# A nanobody against a cricket chemosensory protein

The surface covered by this nanobody, on a chemosensory protein from Gryllus longicercus, was mostly helical, with adjoining loops and a mixture of hydrophobic, polar and charged side chains.

Target sequence: MKTLVFLCLAVATVMAVEKYPDQWDNYPIDDVLKNDRILVVYIKCSLQDTPCSNKEAERLRQYLPEAIRTGCERCTDKQKELARYVIRFLREHKPQEWASIVSKYDPTGELRAKYEHFLKA

Starting nanobody: QVQLVESGGGSVQPGESLRLSCQASGRSIDDFEVAWYRQAPGKQRELVARIKFYGSLEYGDSAWGRFTISRDNTRNTVYLQMTSLNVEDTAVYYCNGEVLSDDRPLVLVDYWGRGTQVTVSS

Predicted complex (target, then binder):
């Protein structure tokens, strides 16, 4: 019931995009990025096909396919800036892991122009 | 509740092999960074082998090409295969598991087993 009603409302509101929860807007992302052992857990969770036991990493894993496919359309402005910061960090400091993420979520390379455009904004 | 339980210790003669097991309960072993440590009488605890979060392996000097760490997710268990054992390998072997907390963000939590005795004597 609630899932069907949600989908109907999204269509009925003529592409009004409901944003991801704003509790992520002020996430202390540097505490993750500057702690390699924690960062690796989040990356590993993002690359696996099964649920992760850490709740925050699992939420990220659940959001990633849609966020990547849509170019972060459902992200708040703060979430978009966090995503840009993370992607730039990964490309510079974790290039092999970044390549693995790209391979998993954009195996054909069709989304490259979209995320390069996202990064310039 | 999370537990790590070691097994497989015992008495062997020099040159023989043993396989130690560390079985996790409460969470998937795949979520842990798992390590084997050992402590001989009168010595400090030292690293033997580790499987890091992403699966890369680290070996302590004591393992020096003789020991192999591995993980079996279907049995929720990490193994330490020990070969070419000698008297200096006599120690209590401990399993340590470190995992990202499931309810406190950005906190790594350590778990320790009670240890299993390995004795190598001629």
């Amino acid at each position: 019931m609630k899932t069907l009603v949600f989908l109907c409302l999204a269509v009925a509101t003529v592409m009004a995009v409901e944003k991801y929860p704003d509790q992520w807007d002020n996430y202390p992302i540097d505490d993750v990025l500057k702690n390699d052992r924690i960062l690796v857990v989040y990356i590993k969770c993002s690359l696996q096909d099964t649920p992760c036991s850490n709740k925050e990493a699992e939420r990220l894993r659940q959001y990633l396919p849609e966020a990547i496919r849509t170019g972060c359309e459902r992200c708040t402005d703060k979430q978009k800036e966090l995503a840009r910061y993370v992607i730039r960090f990964l490309r510079e400091h974790k290039p092999q892991e970044w390549a693995s993420i790209v391979s998993k979520y954009d195996p054909t390379g069709e989304l490259r122009a979209k995320y390069e455009h996202f990064l310039k904004a | 509740q999370v537990q790590l339980v070691e097994s497989g210790g015992g008495s062997v003669q020099p040159g023989e092999s043993l396989r130690l097991s560390c079985q996790a309960s409460g969470r998937s072993i795949d979520d842990f960074e798992v390590a084997w440590y050992r402590q001989a009488p009168g010595k400090q605890r030292e690293l033997v082998a580790r499987i890091k979060f992403y699966g890369s392996l680290e070996y302590g000097d004591s393992a020096w090409g003789r020991f192999t760490i591995s993980r079996d997710n279907t049995r929720n268990t990490v193994y330490l295969q020990m070969t070419s054992l000698n008297v200096e390998d006599t120690a209590v072997y401990y399993c340590n598991g470190e995992v990202l907390s499931d309810d406190r963000p950005l906190v790594l939590v350590d778990y320790w087993g009670r240890g299993t005795q390995v004795t190598v004597s001629s």

All structures and binding effects described here came from prediction, and none was measured at the bench. Numbering runs sequentially along each chain rather than following an antibody scheme. Each candidate was built on the best design so far, the incumbent, and compared with it.

## 1. L108Q

The binder's L108, in CDR3, lay against target R37 and I38. With glutamine there, predicted binding was much weaker, and no reliable pose emerged. A polar amide probably made a poor substitute for leucine against isoleucine and the aliphatic stem of arginine.

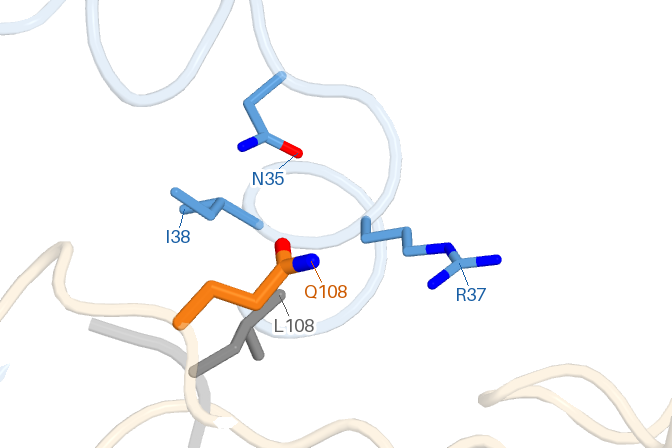
L108Q beside target N35, R37 and I38, with the old side chain gray, the new one orange and target residues blue. The close-ups each come from a single predicted structure, whose polar contacts are dashed; the discussion ignores those that don't recur across predictions.

## 2. D103S and L106P

In CDR3, D103 had no consistent target partner, while L106 touched target D31, V32 and I38. The pair outperformed the starting design in silico and became the incumbent. S103 remained free of steady contacts, and P106 kept V32 and I38. Elsewhere, binder L100 and D102 gained hydrogen bonds to target N54, and D102 another to the backbone of target K55. Proline may have stiffened the loop in a useful shape, although this candidate alone could not separate the swaps.

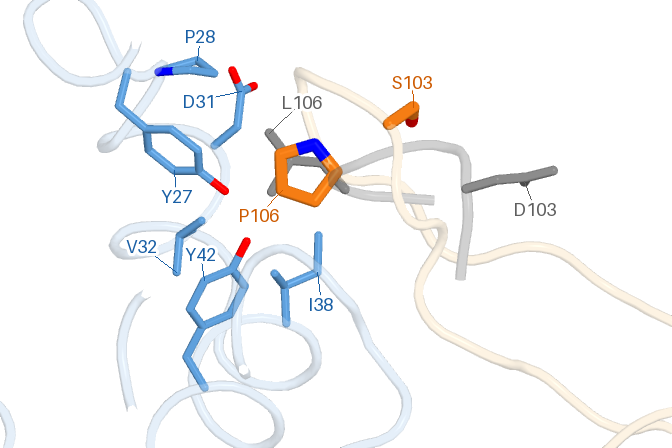
L106P and D103S, with target D31, V32, I38 and Y42.

## 3. V109E

Binder V109, also in CDR3, made no lasting contact with the target. Predicted affinity was essentially unchanged by the swap, and the incumbent stayed. Glutamate found no partner either, which presumably explained the indifference.

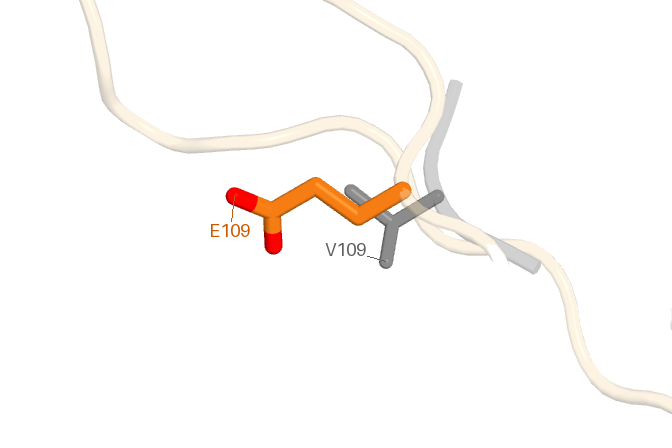
V109E, with no target residue near enough to draw.

## 4. Y54M and L108Q

The binder's Y54, in CDR2, rested on target V40 and K44 and hydrogen-bonded to the K44 backbone; L108 covered target R37 and I38. This candidate underperformed badly in silico and could not be placed with confidence. L108Q had done the same by itself, so little could be learned about the methionine.

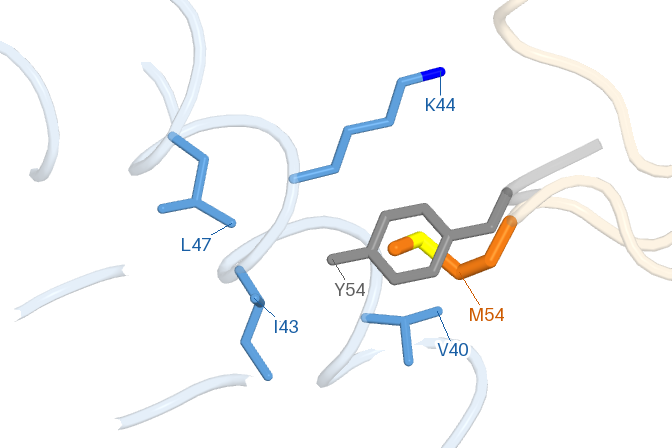
Y54M near target V40, I43, K44 and L47.

## 5. R104K

In CDR3, R104 reached target Q23, Y27 and E56, hydrogen-bonding to the Q23 backbone and forming a salt bridge with E56. Lysine gave lower predicted affinity. It retained the salt bridge but lost Q23 and Y27, and its charge sat near target R59. Arginine's broad guanidinium group apparently supplied packing and hydrogen bonding that charge alone could not replace.

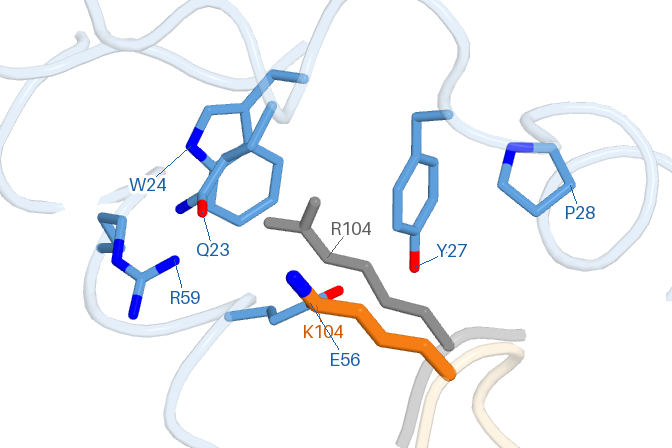
R104K among target Q23, Y27, E56 and R59.

## 6. D30P and S101E

Binder D30, in CDR1, formed a salt bridge with target K44, and the backbone of S101, in CDR3, bonded to target N54. Predicted binding was weaker with the two swaps. E101 preserved that bond, while P30 traded the salt bridge for a backbone hydrogen bond to K44. Binder D102 now leaned on N54, but R104 lost its packing on target E56, and P105 its contact with target P28. Either swap could have been responsible.

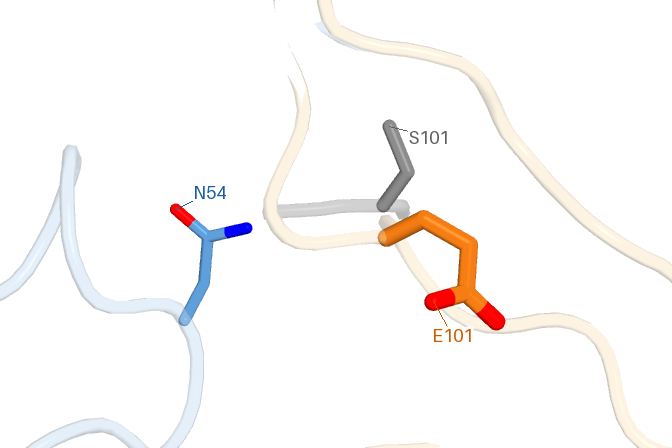
S101E next to target N54.

## 7. E33D

The binder's E33, in CDR1, made a salt bridge with target R37. Shortening it to aspartate lowered predicted affinity sharply and left no trustworthy pose. Since the charge was the same, reach was the likely problem: one methylene fewer may have held the carboxylate too far from the arginine.

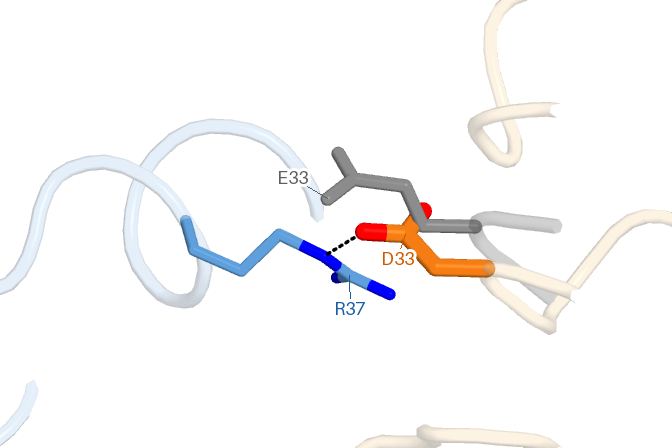
E33D beside target R37.

## 8. L100D

L100 in CDR3 nestled among target I38, V41, Y42 and N54, with its backbone bonded to N54. The aspartate candidate underperformed the incumbent by a wide margin in silico. D100 still touched V41 and bonded to N54, but I38 and Y42 were lost, as were contacts made by binder D102, R104 and P105. Putting a charge into this hydrophobic patch probably unsettled much of the loop.

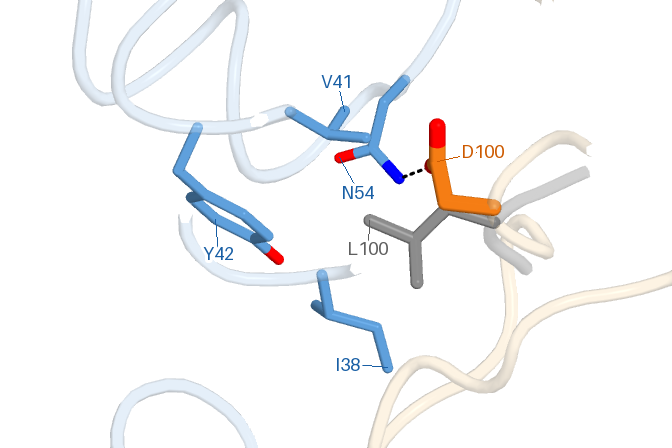
L100D against target I38, V41, Y42 and N54.

## 9. F53L

Binder F53, in CDR2, lay across target R37 and V41. Leucine weakened predicted binding. It touched target V40 and V41 but no longer R37, suggesting that the aromatic ring offered the arginine a flat face that a smaller, branched side chain lacked.

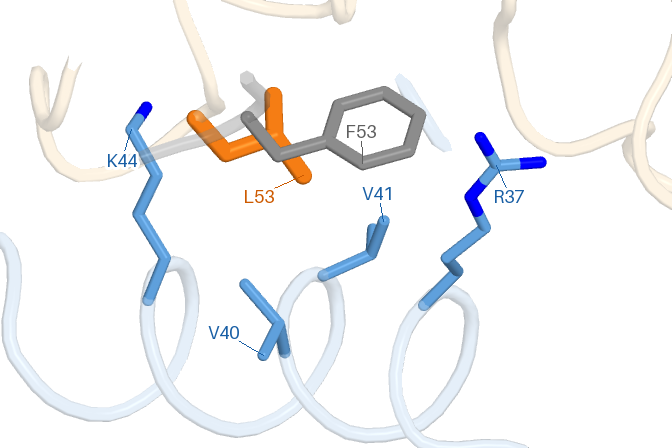
F53L with target R37, V40, V41 and K44.

## 10. F53L and D102R

Here the swap at F53, which covered target R37 and V41, was combined with one at binder D102, which bonded to target N54 and the K55 backbone and packed against K55. Predicted affinity was far lower, with no dependable pose. Because F53L alone had cost less, D102R seemed to add damage, plausibly by removing hydrogen-bond acceptors and placing a positive charge beside a lysine.

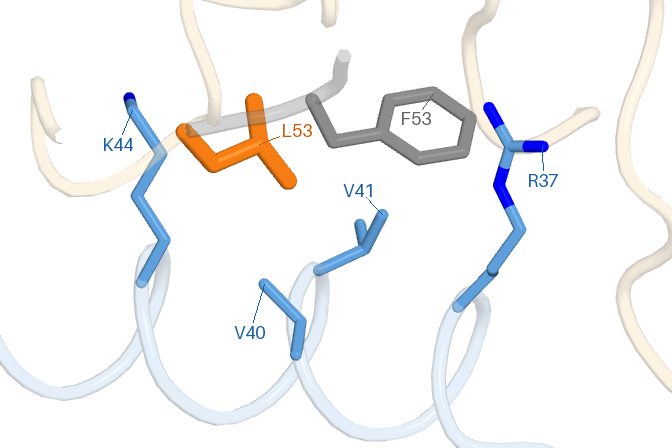
F53L shown against target R37, V40, V41 and K44.

## 11. P106I

The incumbent's P106 sat on target V32 and I38. With isoleucine, the design underperformed in silico. I106 touched target D31 instead; binder L100 lost target I38, and both L100 and D102 lost their bonds to target N54. New contacts from binder Y54, D102 and R104 evidently did not compensate. The loop appeared to settle differently without proline's constraint.

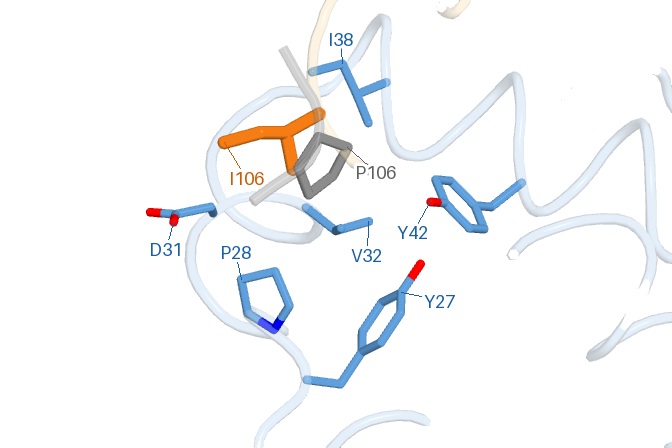
P106I near target D31, V32, I38 and Y42.

## 12. P106L

This swap replaced the proline on target V32 and I38 with the original leucine, leaving S103 in place. Predicted binding became far weaker. L106 touched more of the target (D31, V32, I38 and Y42), yet the three hydrogen bonds gained in candidate 2 disappeared. That pointed to proline as the source of the earlier gain, probably through loop shape.

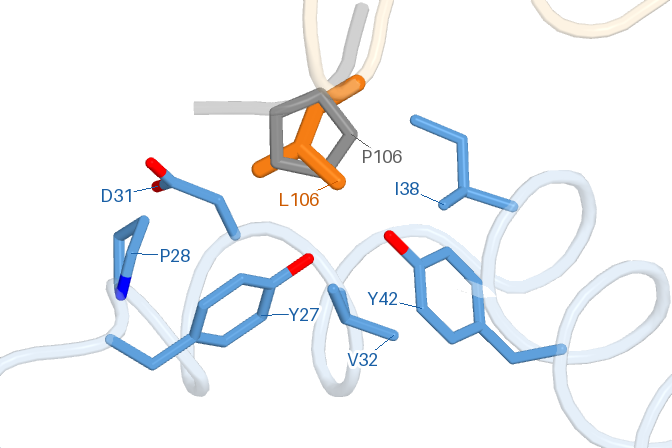
P106L near target D31, V32, I38 and Y42.

## 13. E98T

Binder E98, in CDR3, formed a second salt bridge with target R37, alongside E33. Threonine raised predicted affinity, and this candidate became the incumbent. T98 only grazed R37, and binder R50 now lay near that like charge. The contacts did not explain the gain, though they suggested that the second bridge was dispensable.

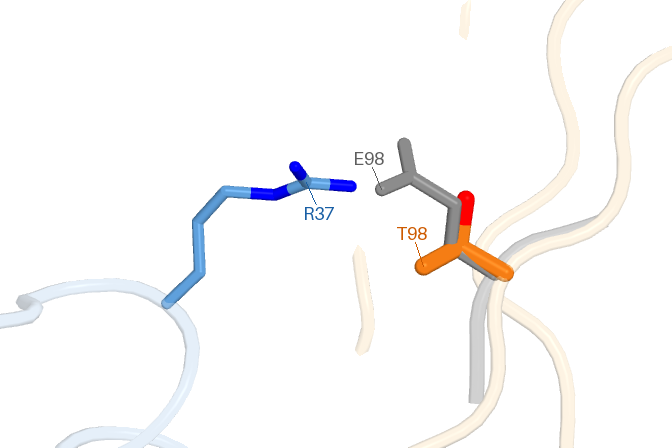
E98T beside target R37.

## 14. Y54I and L108D

Binder Y54 still contacted target V40 and K44, and L108 target R37 and I38. Together, the swaps gave much weaker predicted binding and no credible pose. Their effects could not be separated, but a carboxylate against I38 was a reasonable suspect, given the earlier result with glutamine.

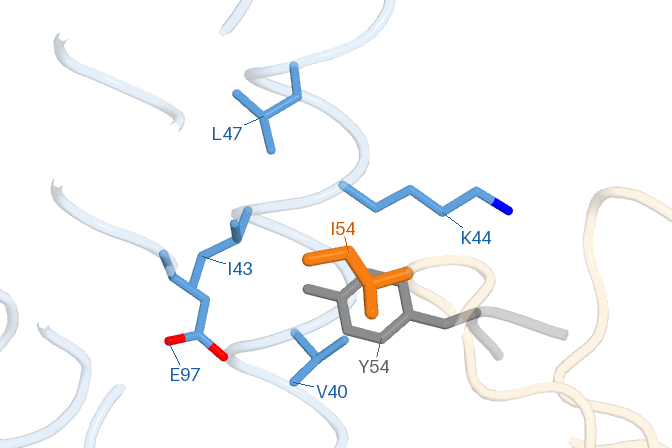
Y54I near target V40, I43, K44 and E97.

## 15. P106F

Phenylalanine took the place of the binder's P106, which rested on target V32 and I38. The candidate fell well short of the incumbent in silico. The ring contacted target Y27, P28 and V32 but missed I38. Binder D30 gained bonds to target K44, while L100 and D102 again lost theirs to target N54. As with isoleucine and leucine, hydrophobic bulk seemed unable to replace proline's hold on the backbone.

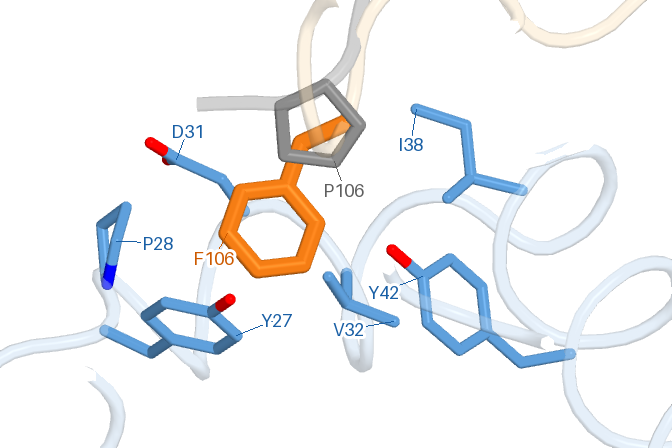
P106F among target Y27, P28, V32 and I38.

## 16. Y54D

The binder's Y54 packed against target V40 and K44 and bonded to the K44 backbone. Predicted binding was stronger with aspartate, which was carried forward. D54 merely brushed V40. A negative charge near K44 may have helped, but no salt bridge appeared, so the contacts left the gain unexplained.

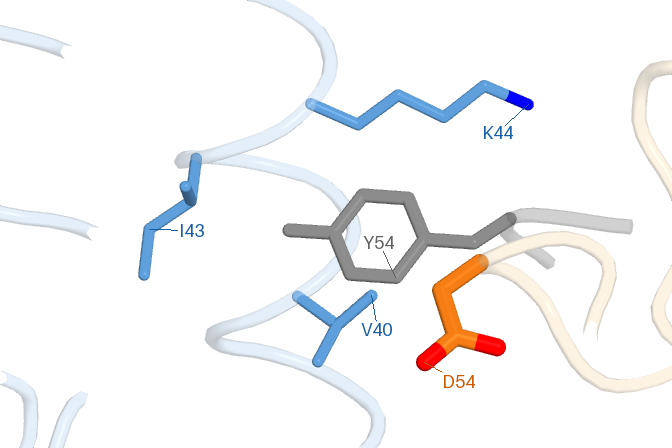
Y54D near target V40, I43 and K44.

## What the target wants

Candidate 16 was the best design, carrying Y54D, E98T, D103S and L106P. Its modelled interface was confident, and its predicted affinity was far higher than that of the starting nanobody.

Final nanobody: QVQLVESGGGSVQPGESLRLSCQASGRSIDDFEVAWYRQAPGKQRELVARIKFDGSLEYGDSAWGRFTISRDNTRNTVYLQMTSLNVEDTAVYYCNGTVLSDSRPPVLVDYWGRGTQVTVSS

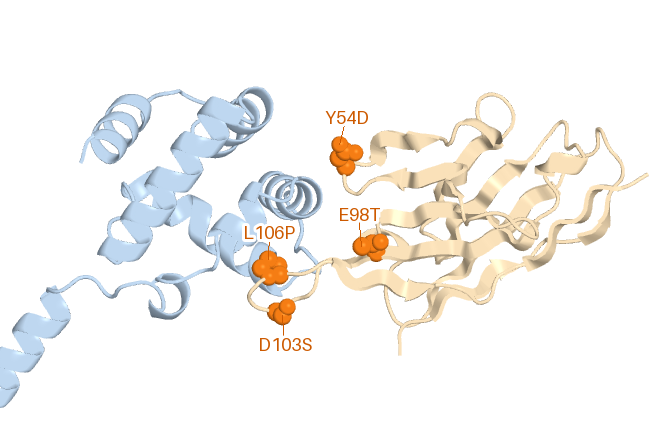
The whole final complex, with the target pale blue, the binder pale orange and side chains differing from the start as orange spheres.

The predictions favored hydrophobic cover for the helix bearing target R37, I38, V41 and Y42, supplied by leucines at binder 100 and 108 and an aromatic ring at 53. They also favored the reach of glutamate at binder 33 for target R37, and arginine at 104 for target Q23, Y27 and E56. Proline at binder 106 appeared to position L100 and D102 for hydrogen bonding to the target's N54–K55 loop.

The changes to avoid, by these predictions, were polar side chains at binder 100 or 108, shortening at 33, bulky replacements at 106 and probably a positive charge at 102. More contact was not always preferred: binder positions 54 and 98 did better with small polar or acidic residues that scarcely met the target.